Client: The target is a DUF2750 domain-containing protein from Gammaproteobacteria: MTRRYLILAEAKSALSRNKEIEIFLGGFQVGSKNAIRWASFSASNQEVVGNVWEALDEGSEDYLDIYSFSPVSGEWDEPVKSVCASSLEQVLEELRVSNSRIVNSGIVQDEYASYLSSNT

The starting binder is a nanobody: DVQLVESGGGLVQPGGSLRLSCAASGFTVSSRPTSWFRQAPGKEREFIGAIRGIYGKTYYADSEKGRFTISRDNSKNTLYLQMNSLRPEDTAVYYCAAARFHSRLVKSDIAYWGQGTLVTVSS

A model of the two together, with the target as the first chain:
């Protein structure tokens, strides 16, 4: 089944309703370990905050809960980059992230599942 | 409405144990990161640890190794903090907290706090 991505107007509407939206950003290597990256976006005080998260790729067909994966570094889960601006467009531009695969919060795990499938 | 209500605090002797509870309402406790903090008199609020994800993975501050255990009971929508080998310096108000969204665990993104429960460790 093809997953429905939010168009920019829908993403902005979700933010205005105090919902989080996310984008899966793919995999990368840290030394010999596989890792994954994703972004999350939320509204705060008439601004938009974008956070980039990195985690060790600890998933499998039966373990897709990327929010539970170990951080690549650090004591506990903190974003590797955080941007705050007056609009979603400005945040996306500053993070250099495409708006073509925006999903509602939680759906990013389906994006990870597809990524995991493609790489095995 | 989201609410978090701590209970189980009280007076305990040094070396003793105590289990704190945090009853959540208005959200499912597994749907976002939940955490414990404490604040001793005259000190800033200090992160103890957190639990997140549907499988309940835990994380602890480096300063809190080995004595405290976070768990939760999804059927009761409740978060727990088991504290063992308590010392007088553990005297503090203990707070449970919840992140606004799934992927946040930083202090600045905590959206909900409980009222706190006082733990006093004294002979």
């Amino acid at each position: 089944m093809t997953r429905r991505y939010l168009i920019l107007a829908e993403a902005k509407s979700a933010l205005s309703r105090n919902k989080e939206i996310e984008i899966f950003l793919g995999g990368f290597q840290v030394g010999s370990k596989n890792a994954i990256r994703w972004a999350s976006f939320s509204a705060s005080n008439q601004e938009v905050v974008g956070n980039v998260w990195e985690a060790l790729d600890e998933g499998s067909e039966d373990y897709l809960d990327i929010y539970s994966f170990s951080p690549v570094s650090g004591e506990w889960d903190e974003p590797v980059k955080s941007v705050c601006a007056s609009s979603l467009e400005q945040v996306l531009e500053e993070l250099r992230v495409s708006n073509s695969r925006i999903v509602n919060s939680g759906i990013v795990q389906d994006e990870y599942a597809s990524y995991l499938s493609s790489n095995t | 409405d989201v609410q978090l209500v701590e209970s189980g605090g009280g007076l305990v002797q040094p070396g003793g144990s105590l289990r704190l509870s945090c009853a959540a309402s208005g959200f499912t406790v597994s749907s976002r990161p939940t955490s414990w903090f404490r604040q001793a008199p005259g000190k800033e609020r200090e992160f103890i640890g957190a639990i997140r994800g549907i499988y309940g993975k835990t994380y602890y501050a480096d300063s809190e190794k080995g004595r405290f255990t976070i768990s939760r009971d999804n059927s009761k929508n409740t978060l727990y903090l088991q504290m063992n080998s308590l010392r007088p310096e553990d005297t503090a108000v203990y707070y449970c907290a919840a992140a606004r969204f799934h992927s946040r665990l930083v202090k600045s993104d905590i959206a909900y706090w409980g009222q706190g429960t006082l733990v006093t460790v004294s002979s």

Where do they meet?

Consultant: On an acidic, aromatic patch. With each chain numbered sequentially, the binder's CDR2 loop lies along target Tyr63 and Tyr67 through Pro71, while CDR3 reaches target Glu20, Trp53, Tyr67, Trp76 and Asp77. Framework Phe47 also rests against target Trp76. These binders are unmade and untested, so every structure and outcome is a prediction.

Client: Each round builds on the best design so far, the reference. After changing binder His102 to Trp, how well does it bind?

Consultant: Less well than before, by prediction. This CDR3 histidine has no stable partner, and with tryptophan the binder cannot be placed reliably. Bulk may be the trouble, but no contact shows it.

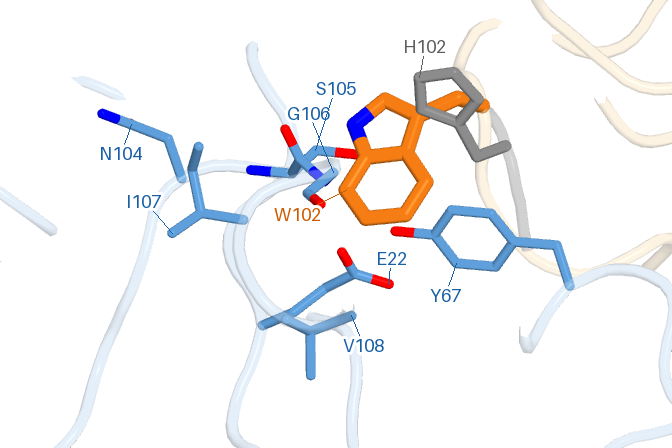
His102 to Trp, overlaid on the reference pose, with the old side chain gray, the new one orange and target residues, including Tyr67 and Ser105, blue. Only one of the repeated predictions is pictured each time, with dashes for its possible hydrogen bonds; the discussion ignores those that don't recur across predictions.

Client: Will Gly53 to Lys let the binder engage the target more strongly?

Consultant: No, less strongly, the predictions say. This CDR2 glycine just grazes target Asp65 and Ser68, and lysine leaves the binding position uncertain. There may be little room for a side chain.

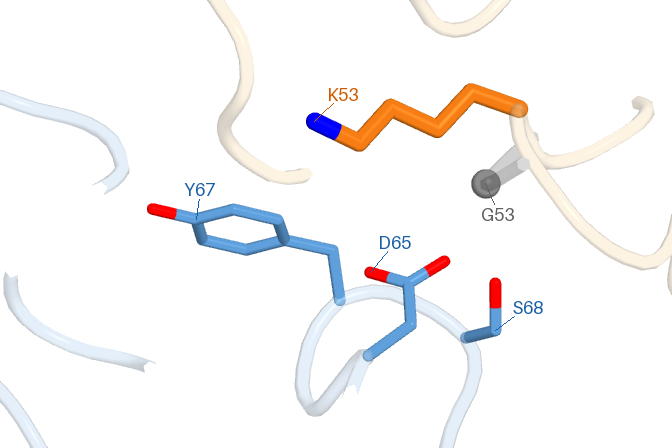
Gly53 to Lys, with target Asp65, Tyr67 and Ser68.

Client: Tell me plainly whether binder Ser103 to His helps or harms.

Consultant: It helps predicted binding greatly and becomes the reference. Like serine, this CDR3 histidine lies against target Tyr67, but it adds a hydrogen bond to target Ser105, plausibly through its longer reach. Binder Ile110 also gains contact with target Trp76.

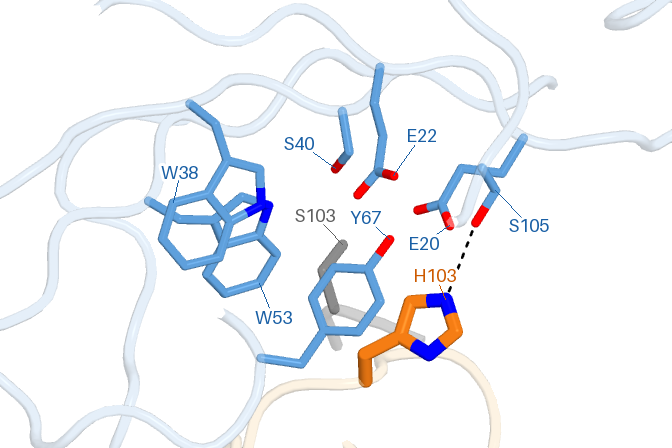
Ser103 to His, with target Glu20, Tyr67 and Ser105.

Client: Could you help me understand how binder Arg52 to Val affects recognition?

Consultant: Predicted recognition improves, so valine is kept. In CDR2, arginine bonds to the backbone of target Ser68 and Phe69 and forms a salt bridge with target Asp77, whereas valine simply rests against Ser68. New hydrogen bonds elsewhere may compensate: binder Tyr59 to the backbone of target Ser68 and Ser70, and binder His103 to target Glu20.

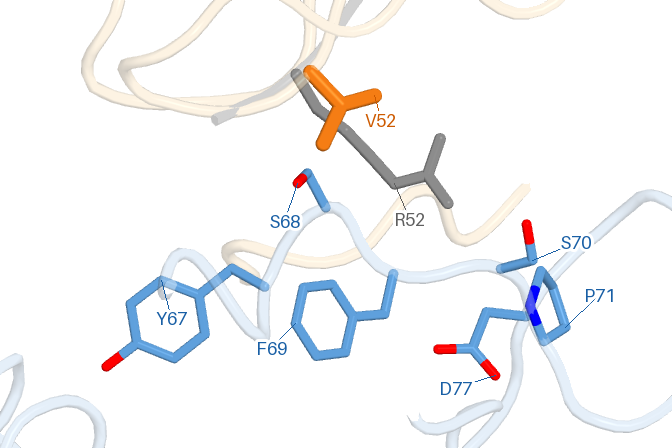
Arg52 to Val, with target Ser68, Phe69 and Asp77.

Client: After Val106 to Tyr, how well does the binder bind?

Consultant: It is expected to bind far less well. Both CDR3 side chains touch target Trp53, but tyrosine trades target Asp77 for Glu78 and Pro79. The bond to target Glu20 passes from binder His103 to His102, suggesting that the large ring displaces the loop.

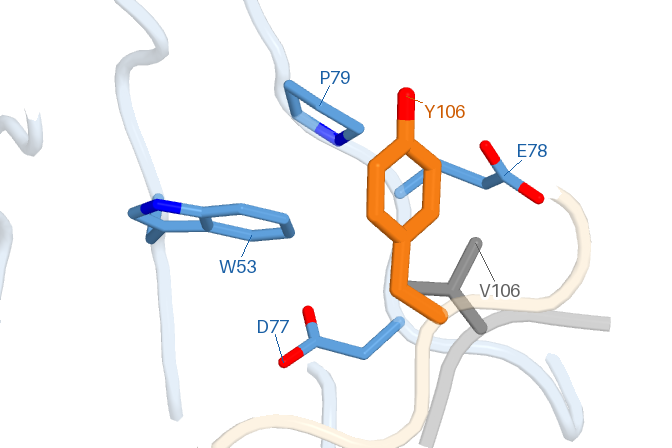
Val106 to Tyr, with target Trp53, Asp77, Glu78 and Pro79.

Client: Will Tyr59 to Arg let the binder engage more strongly?

Consultant: Yes, more strongly as modelled, giving a new reference. This CDR2 tyrosine bonds to the backbone of target Ser68 and Ser70. Arginine bonds to that of Ser68 and Phe69 and pairs its positive charge with target Asp77, filling the former role of binder Arg52. The backbones of binder Leu105 and Lys107 also gain bonds to target Asp77 and Glu78, respectively.

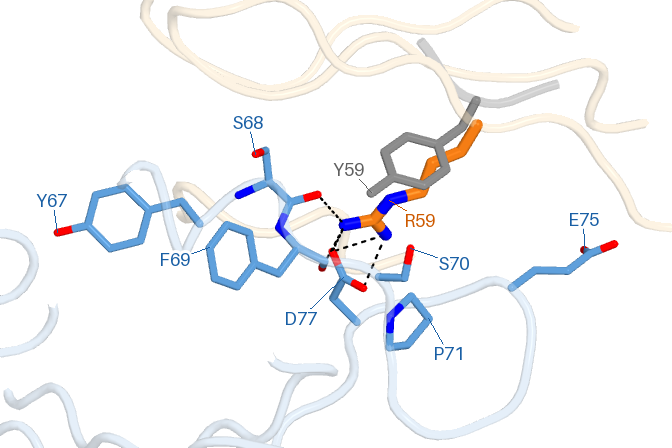
Tyr59 to Arg, with target Ser68, Phe69 and Asp77.

Client: Does binder Tyr55 to His help or harm?

Consultant: Neither, really, in the predictions, so the reference stands. This CDR2 tyrosine leans on target Tyr63 and Asp65, while histidine only brushes Asp65. That packing apparently contributes little.

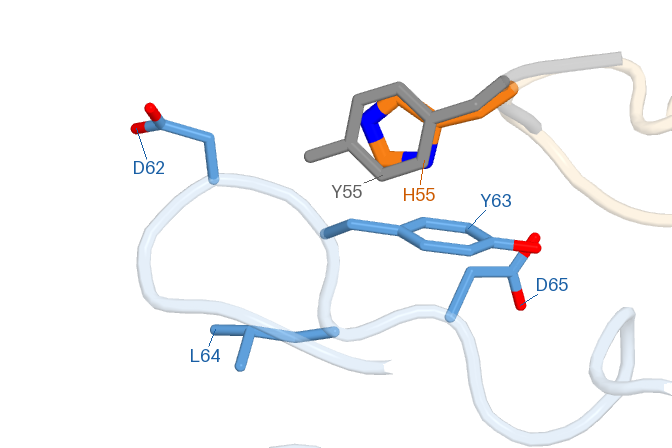
Tyr55 to His, with target Tyr63 and Asp65.

Client: I wonder what binder Arg104 to Glu does to recognition.

Consultant: Predicted recognition suffers badly. In the reference, this CDR3 arginine nestles against target Trp38, Trp53 and Tyr67, bonds to the backbone of target Glu54, Tyr67 and Phe69, and pairs with target Asp77. Glutamate touches only target Trp76, the binder shifts, and its Arg59 loses the salt bridge. Repulsion from Asp77 probably compounds the lost contacts.

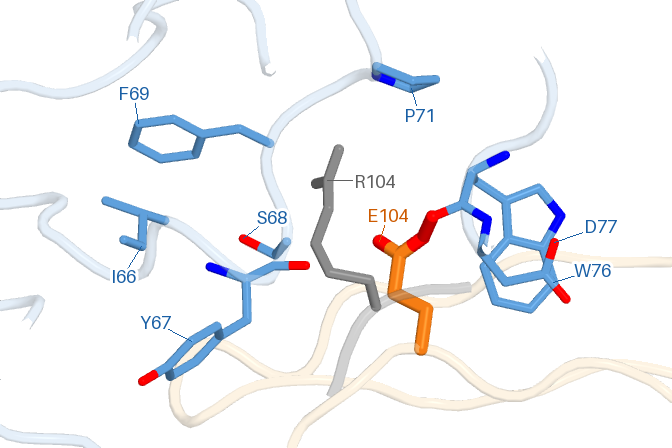
Arg104 to Glu, with target Tyr67, Trp76 and Asp77.

Client: After Lys57 to Asn, how well does the binder hold on?

Consultant: Probably less well, going by the predictions. This CDR2 lysine forms a salt bridge with target Glu58 and a hydrogen bond with target Ser70. The shorter, neutral asparagine bonds instead to target Tyr63 and the Ser68 backbone, which seems a poor exchange.

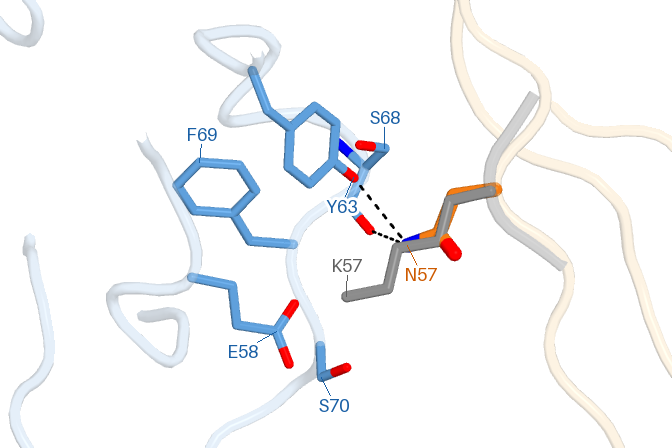
Lys57 to Asn, with target Glu58, Tyr63, Ser68 and Ser70.

Client: Will Arg104 to Val strengthen the binder's grip?

Consultant: No, the computed grip is far weaker. Valine merely skims target Trp76 and Asp77, without arginine's aromatic packing, backbone bonds or salt bridge. Since valine is neutral, losing arginine appears costly even without repulsion.

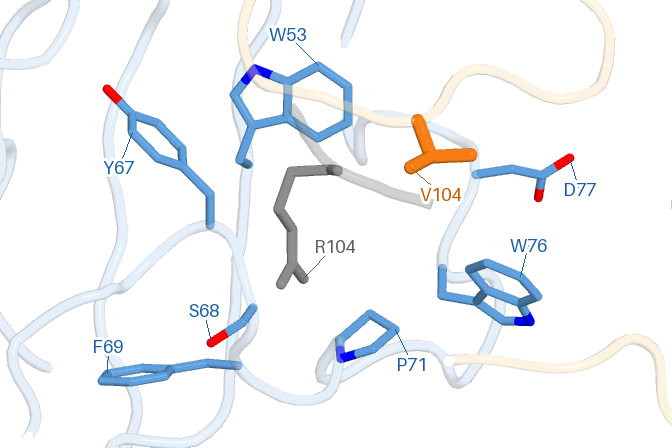
Arg104 to Val, with target Trp53, Trp76 and Asp77.

Client: Tell me whether binder Gly53 to Ile helps or harms.

Consultant: It harms predicted binding severely. Glycine lightly touches target Asp65 and Ser68, and isoleucine does no more against Asp65 and Tyr67. Meanwhile, binder Lys57 and His103 lose their bonds to target Ser70 and Ser105. Together with the lysine result, this suggests that the loop needs glycine's small size or flexibility.

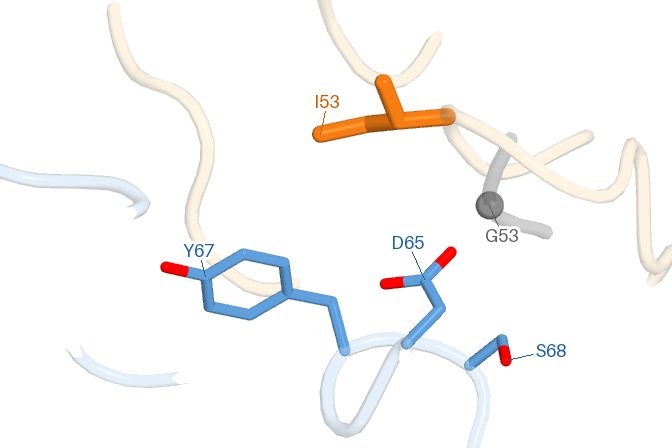
Gly53 to Ile, with target Asp65, Tyr67 and Ser68.

Client: How does binder Tyr55 to Val affect recognition?

Consultant: Modelled recognition looks essentially the same, and tyrosine stays. Packing against target Tyr63 and Asp65 gives way to a bond from valine's backbone to Asp65. Binder Lys57 also loses its hold on target Glu58, Ser68 and Ser70, and the contacts do not explain why that is tolerated here.

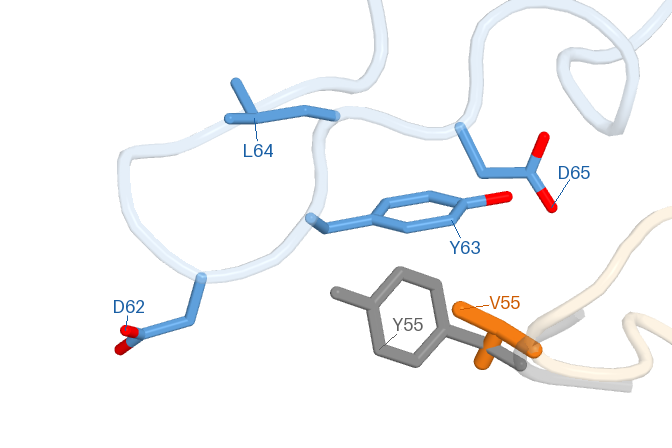
Tyr55 to Val, with target Tyr63 and Asp65.

Client: After Arg59 to Leu, how well does the binder bind?

Consultant: Far less well, by prediction. Leucine finds no lasting contact, giving up the salt bridge to target Asp77 and the backbone bonds to target Ser68 and Phe69. Arginine and tyrosine can both donate side-chain hydrogen bonds, which this spot seems to need.

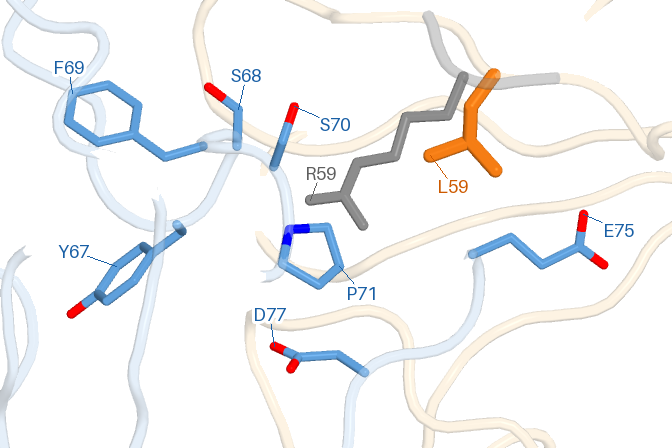
Arg59 to Leu, with target Ser68, Phe69 and Asp77.

Client: Will Arg104 to Thr let the binder engage more strongly?

Consultant: No, weaker binding is expected. Threonine still touches target Trp38, Tyr67 and Asp77, but lacks arginine's backbone bonds, salt bridge and contact with target Trp53. The surviving packing may be why it costs less than glutamate or valine.

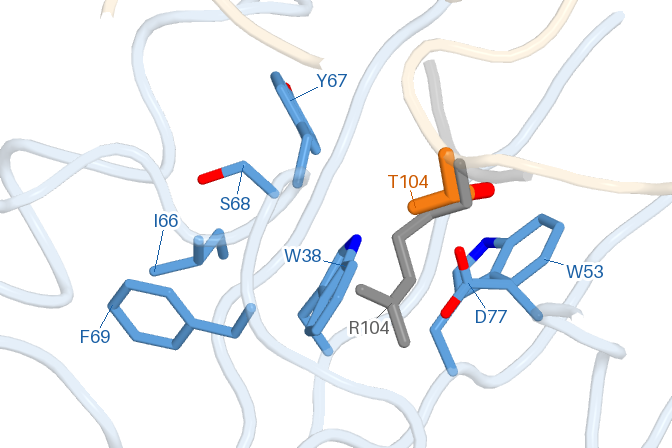
Arg104 to Thr, with target Trp38, Trp53, Tyr67 and Asp77.

Client: Plainly, does binder Ser108 to Thr help or harm?

Consultant: Neither, as computed, so serine stays. Both CDR3 residues scarcely reach target Glu78, and the extra methyl group probably has little to act on.

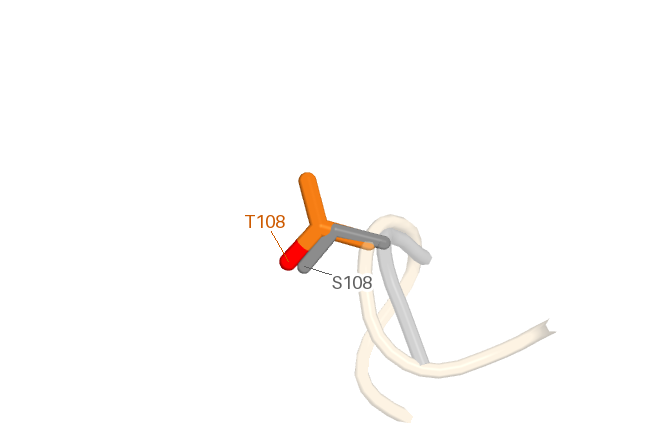
Ser108 to Thr, with no target residue close enough to draw.

Client: Help me understand the effect of binder Tyr55 to Arg on recognition.

Consultant: Predicted recognition is about the same, and the reference holds. Arginine swaps the packing against target Tyr63 and Asp65 for a bond to the backbone of target Asp62. It forms no salt bridge despite these acidic neighbours.

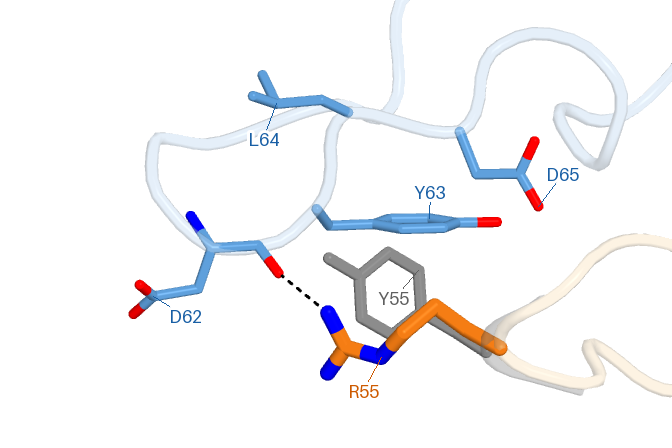
Tyr55 to Arg, with target Asp62, Tyr63 and Asp65.

Client: Which design is best overall?

Consultant: The one carrying Ser103 to His, Arg52 to Val and Tyr59 to Arg. It is predicted to bind far better than the start, with a confidently modelled interface: DVQLVESGGGLVQPGGSLRLSCAASGFTVSSRPTSWFRQAPGKEREFIGAIVGIYGKTRYADSEKGRFTISRDNSKNTLYLQMNSLRPEDTAVYYCAAARFHHRLVKSDIAYWGQGTLVTVSS

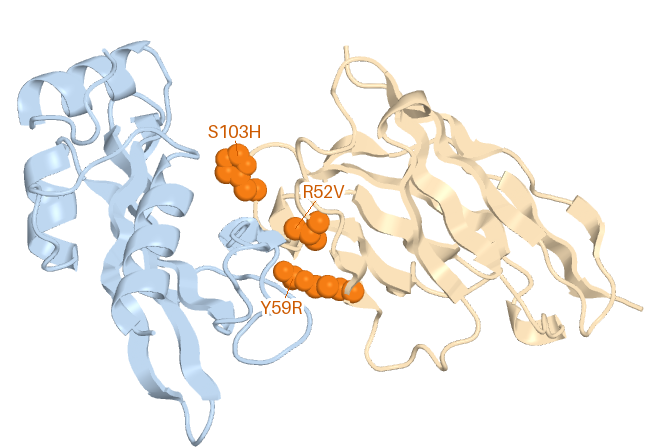
The whole complex, with the target pale blue, the binder pale orange and binder Val52, Arg59 and His103 as orange spheres.

Client: What does this target want from a binder?

Consultant: The predictions favor well-placed positive side chains that also donate hydrogen bonds. Binder Arg104 and Arg59 both engage target Asp77 and the target backbone, with Arg104 also lying among aromatic rings, while binder Lys57 pairs with target Glu58. Binder His103 supplies a polar ring that reaches target Tyr67 and Ser105.

Around them, the predictions favor compact binder residues: valine at 52 and 106, and glycine at 53. Binder positions 55 and 108 tolerate the changes tried. Avoid bulky replacements at binder positions 53, 102 and 106, and shorter, uncharged ones at 57, 59 and 104. Avoid an acidic residue at 104 as well.